Student: The target is a bacterial PTS EIIA type-2 domain-containing protein: MKIADILTKEHIITELNSYDKKGVLDELSSFLKDKGEISNKENLLAALIEREKLGSTGIGENVAIPHAKISEIDKIITVFARSQNGVEFESLDQKPVNFIYLILAPENSVGQHLKALARISRLFNNPSLRESVLRAHETDQIYSILVDEDSKFI

The starting minibinder is: STLRERLEARTGPLGPAGERRLARDRAAVSLLRIIGADEGVNIDAVLDADMLDPAIERIRRALRESPKKVEEFLRALVRRAEERQAQ

Tutor: All structures and binding effects here are computed predictions, not measurements.

Student: I can only afford substitutions that improve binding. Does D38Q qualify?

Tutor: It doesn't; predicted binding drops sharply. D38, on binder helix 2, forms a salt bridge with target R51 and a hydrogen bond with target H67. Glutamine lacks the charge, which may matter, but this design yields no reliable pose to inspect.

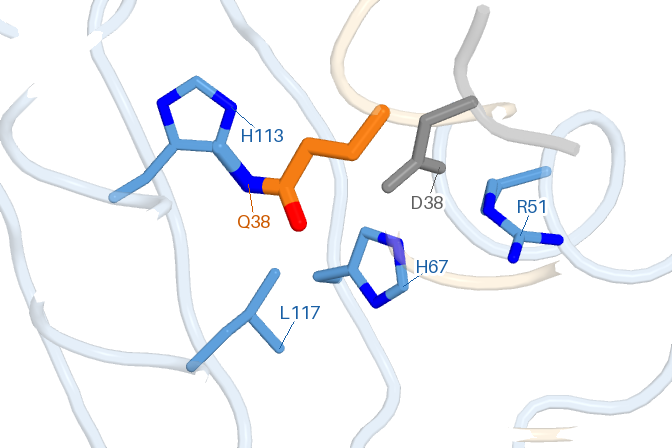
D38Q near target R51 and H67, with the old side chain gray, the new one orange and target residues blue. Each close-up shows one of several predicted models, with close polar atoms joined by dashes; the text follows the consensus of the predictions, so the two can differ.

Student: Does P67H raise, lower or preserve binding?

Tutor: It lowers predicted binding. P67, on binder helix 4, rests against target L114 and K115, whereas histidine only grazes target K115, A118 and R122. The compact proline ring seems to fit better.

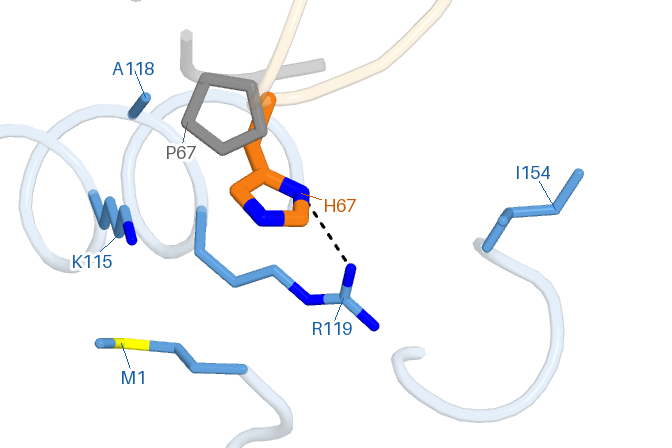
P67H near target K115, A118 and R119, with the old binder overlaid on the new pose.

Student: Would D38A make the binder better?

Tutor: Probably not; it looks worse. Alanine cannot keep the polar bonds to target R51 and H67, and binder I34 loses its backbone hydrogen bond to that arginine. Extra packing against target L114 and L117 apparently cannot compensate.

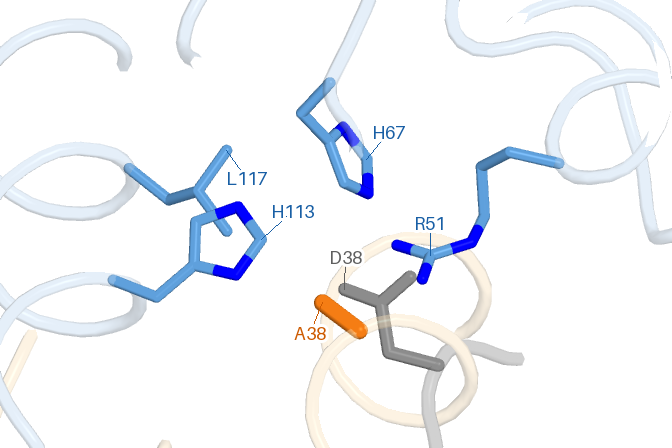
D38A beside target R51, H67, H113 and L117.

Student: Would swapping the running best for D38Y/P67Y be an improvement?

Tutor: No, a large predicted setback, with no dependable pose. Bulky rings replace both the salt-bridging aspartate and the compact proline, so their shares of the damage cannot be separated.

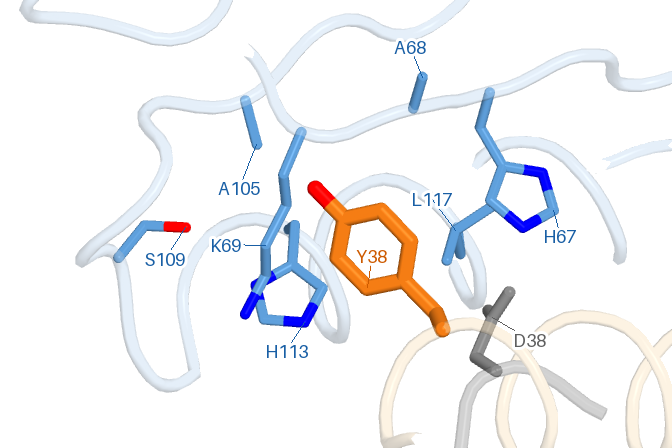
D38Y among target H67, K69, H113 and L117.

Student: How would S30M change the interaction?

Tutor: It is expected to weaken it. S30, on binder helix 2, hydrogen-bonds to the backbone of target loop residue I59. Methionine lies against target I59 and L92 but gives up that bond, apparently a poor trade.

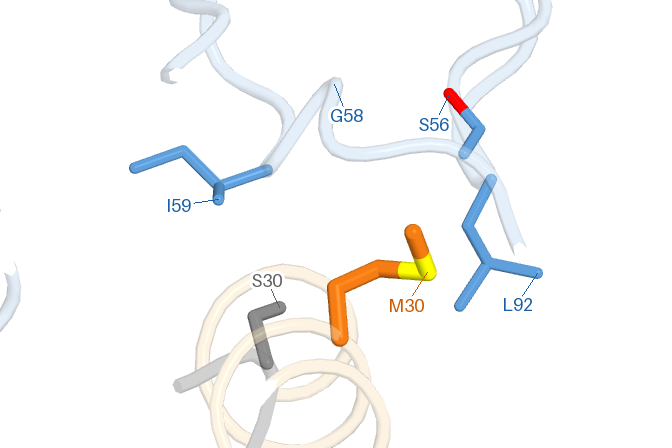
S30M beside target G58, I59 and L92.

Student: What verdict would you give L31S?

Tutor: Unfavourable; modelled binding falls steeply. L31, on binder helix 2, nestles against L117 and S121 on a target helix. Serine only brushes the latter, suggesting this patch needs a larger nonpolar side chain.

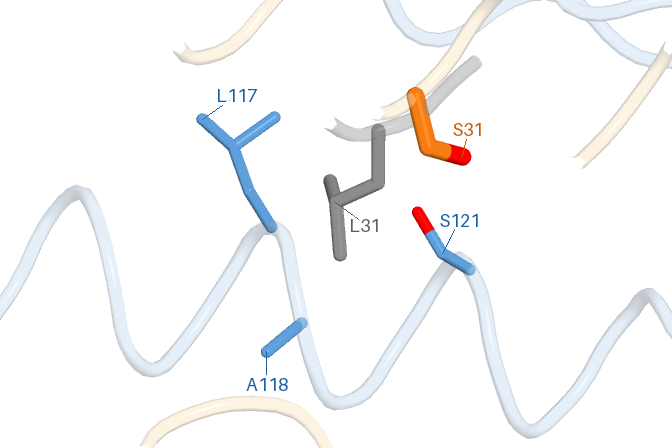
L31S facing target L117, A118 and S121.

Student: Does P67V earn a place in my budget?

Tutor: It doesn't; computed binding goes down. Valine contacts target R119 instead of L114 and K115. As with histidine, losing proline's shape or backbone constraint may change how helix 4 sits.

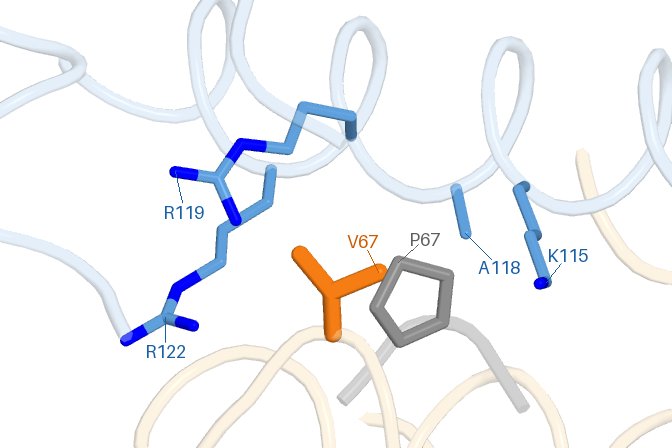
P67V near target K115 and R119, with the old binder overlaid on the new pose.

Student: Does R24G strengthen, weaken or preserve binding?

Tutor: It strengthens predicted binding and becomes the running best. R24, on binder helix 2, hardly reaches target N125, and glycine makes no lasting contact. Elsewhere, binder E71 gains a salt bridge to target K115, although binder R75 also nears that like charge. The benefit may be indirect.

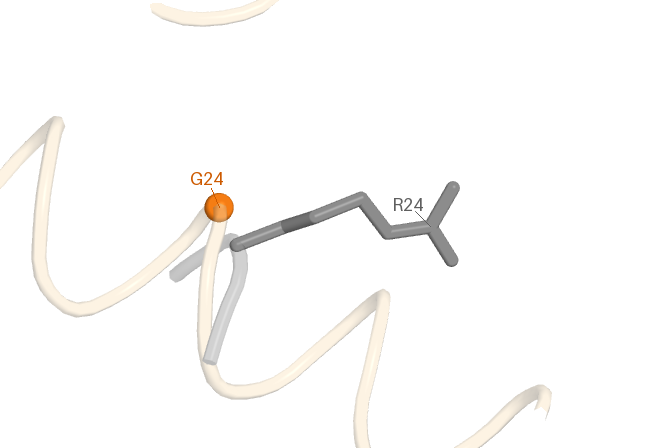
R24G, with the old binder overlaid on the new pose and no target residue close enough to draw.

Student: Would adding D38E make a better binder?

Tutor: Probably not; it looks far worse. Glutamate keeps the bonds to target R51 and H67 and adds one to H113, while binder E71 loses its bridge to target K115. The longer side chain may disturb the fit, but the contacts don't explain so large a loss.

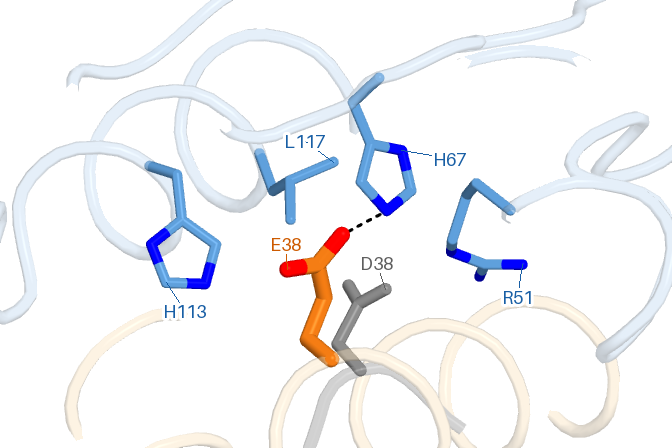
D38E beside target R51, H67 and H113.

Student: Would trading the running best for the R64Y design help?

Tutor: No, a predicted setback. Either side chain at this spot on binder helix 3 only skims target R122 and N125. The bridge from binder E71 to target K115 disappears, which could contribute.

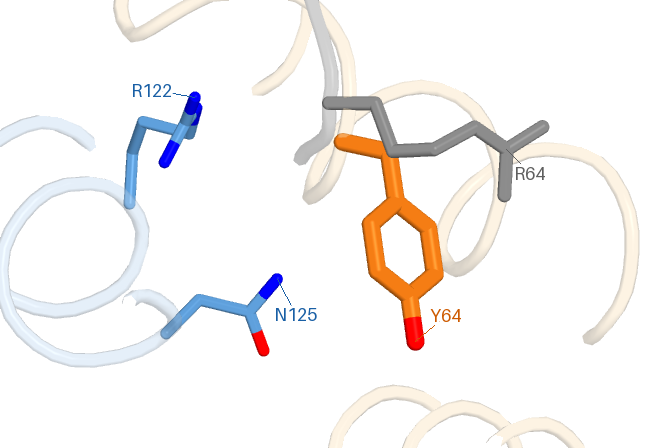
R64Y near target R122 and N125.

Student: What would L63H/S66F do to the interaction?

Tutor: It would greatly weaken it, by prediction. On binder helix 3, histidine keeps L63's backbone hydrogen bond to target R122 but leans on that arginine instead of target S121. Binder loop position 66 has little contact either way. Packing against target L92, D93 and H113 also suffers, and neither substitution can be blamed alone.

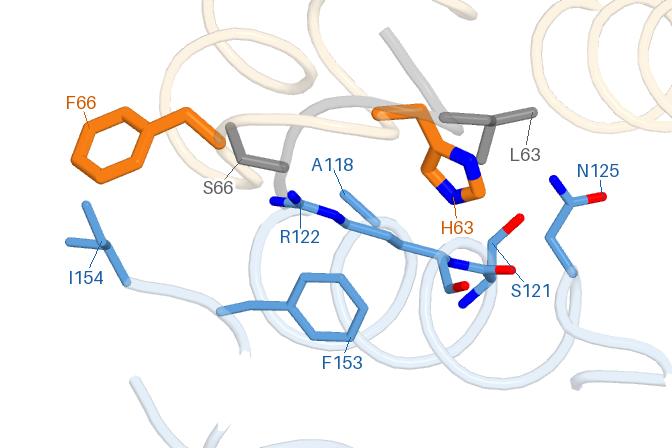
L63H/S66F near target S121, R122, F153 and I154.

Student: What is your verdict on R26E/I35V?

Tutor: Favourable; predicted binding rises, and both join R24G in the running best. On binder helix 2, position 26 still touches target L92 and D93, and position 35 still touches target L114, now joined by binder L74. Glutamate actually puts a like charge beside target D93, so the contacts don't readily explain the gain or assign credit.

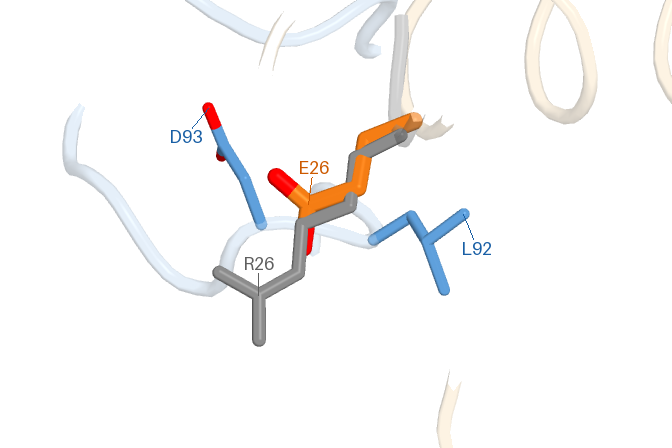
R26E beside target L92 and D93.

Student: Is V35D worth paying for?

Tutor: It isn't; expected binding plunges, and no trustworthy pose emerges. Valine offers target L114 a nonpolar partner, whereas aspartate would probably pay heavily to shed water there.

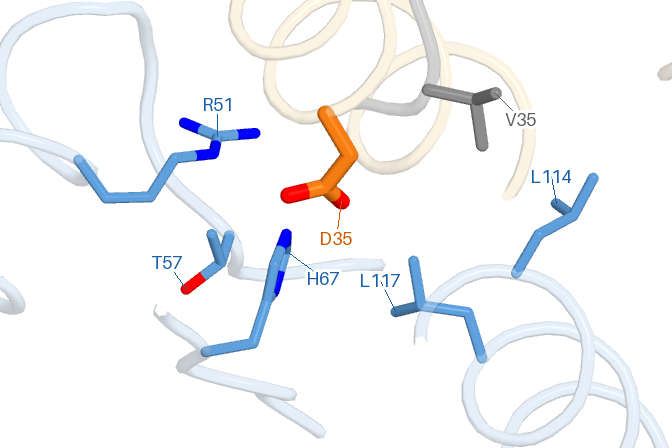
V35D overlaid on the earlier design's pose, near target H67, L114 and L117.

Student: Does R64Q/P67E move binding up, down or neither?

Tutor: Far down, in the prediction. In the running best, binder R64's backbone bonds to target R122, and binder P67 now sits against target R119, R122 and F153. Glutamine loses that bond. Glutamate forms a salt bridge with target R119, but binder E71 loses its own with target K115. A new charge pair evidently need not bring a net gain.

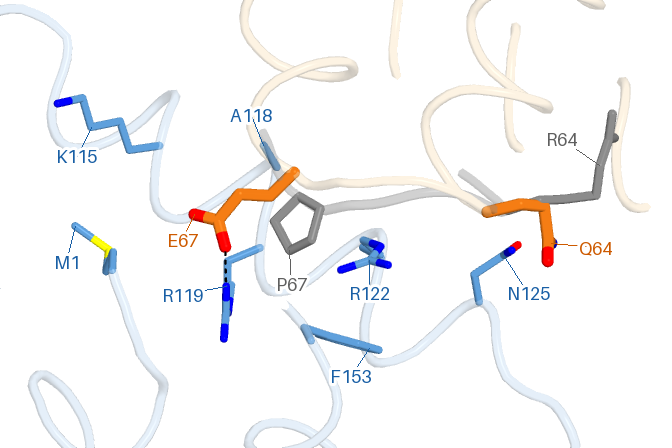
R64Q/P67E near target A118, R119, R122 and N125.

Student: Would I34D improve the binder?

Tutor: Probably not; it looks much worse, without a credible pose. I34, on binder helix 2, covers target T57 while its backbone bonds to target R51. Aspartate likely spoils that packing, despite the positive charge nearby.

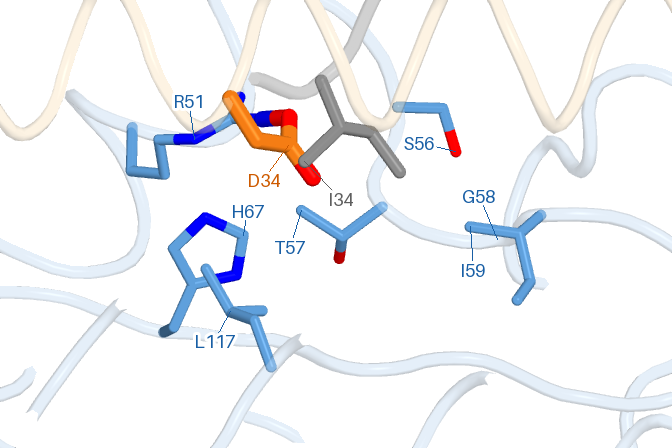
I34D among target R51, T57 and I59.

Student: Would switching to the F73E design be a step forward?

Tutor: Yes, a predicted improvement, and it becomes the running best. Neither residue at this site on binder helix 4 steadily touches the target. Binder L31 gains contact with target I59, and binder E65 a backbone hydrogen bond to target R122, so the effect is presumably indirect.

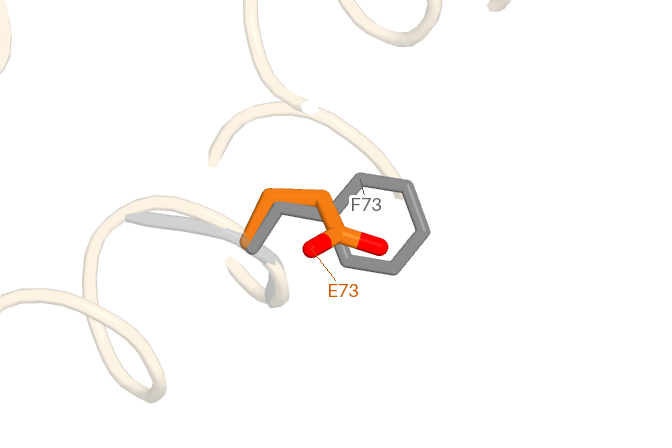
F73E, with no target residue close enough to draw.

Student: How would A62S/E71I affect the interaction?

Tutor: It is predicted to weaken it severely. On binder helix 4, isoleucine retains contact with target L114 but cannot form E71's salt bridge to target K115. On helix 3, serine loses A62's faint contact with target R122. The pose also shifts, so the missing bridge is only one plausible cause.

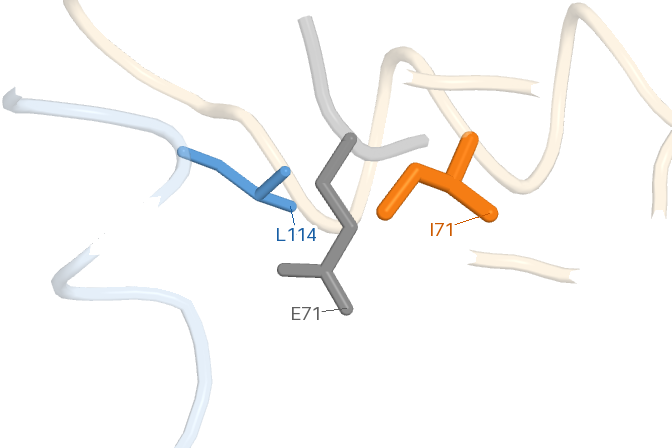
E71I near target L114, with the old binder overlaid on the new pose.

Student: Which design is best overall?

Tutor: R24G/R26E/I35V/F73E ranks far above the start, with a confidently predicted interface: STLRERLEARTGPLGPAGERRLAGDEAAVSLLRIVGADEGVNIDAVLDADMLDPAIERIRRALRESPKKVEEELRALVRRAEERQAQ

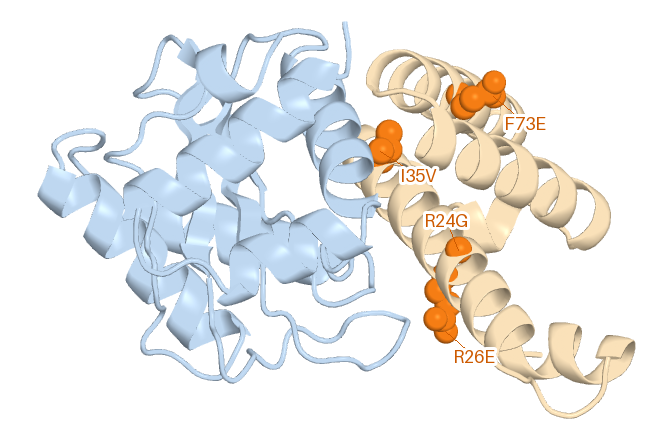
The final complex, with the target pale blue, the binder pale orange and side chains that differ from the start as orange spheres.

Student: What does this target want from a binder?

Tutor: On binder helix 2, the predictions favour aspartate at 38, facing target R51 and H67; even glutamate is a poor replacement. They favour nonpolar side chains at binder 31, 34 and 35, against target L117, T57 and L114 respectively, and serine over methionine at 30, beside target I59.

Further along, they favour keeping binder L63 against target S121, backbone hydrogen bonds from helix 3 to target R122, and proline at 67. Binder E71 pairing with target K115 also looks useful, though positions 63 and 71 are changed only alongside others.

Away from the main contacts, glycine at binder 24 and glutamate at 73 are preferred, while R26E/I35V is supported only as a pair. The predictions argue against putting small polar or charged residues into the nonpolar patch, and against replacing binder D38 or P67, even when the replacement offers new contacts.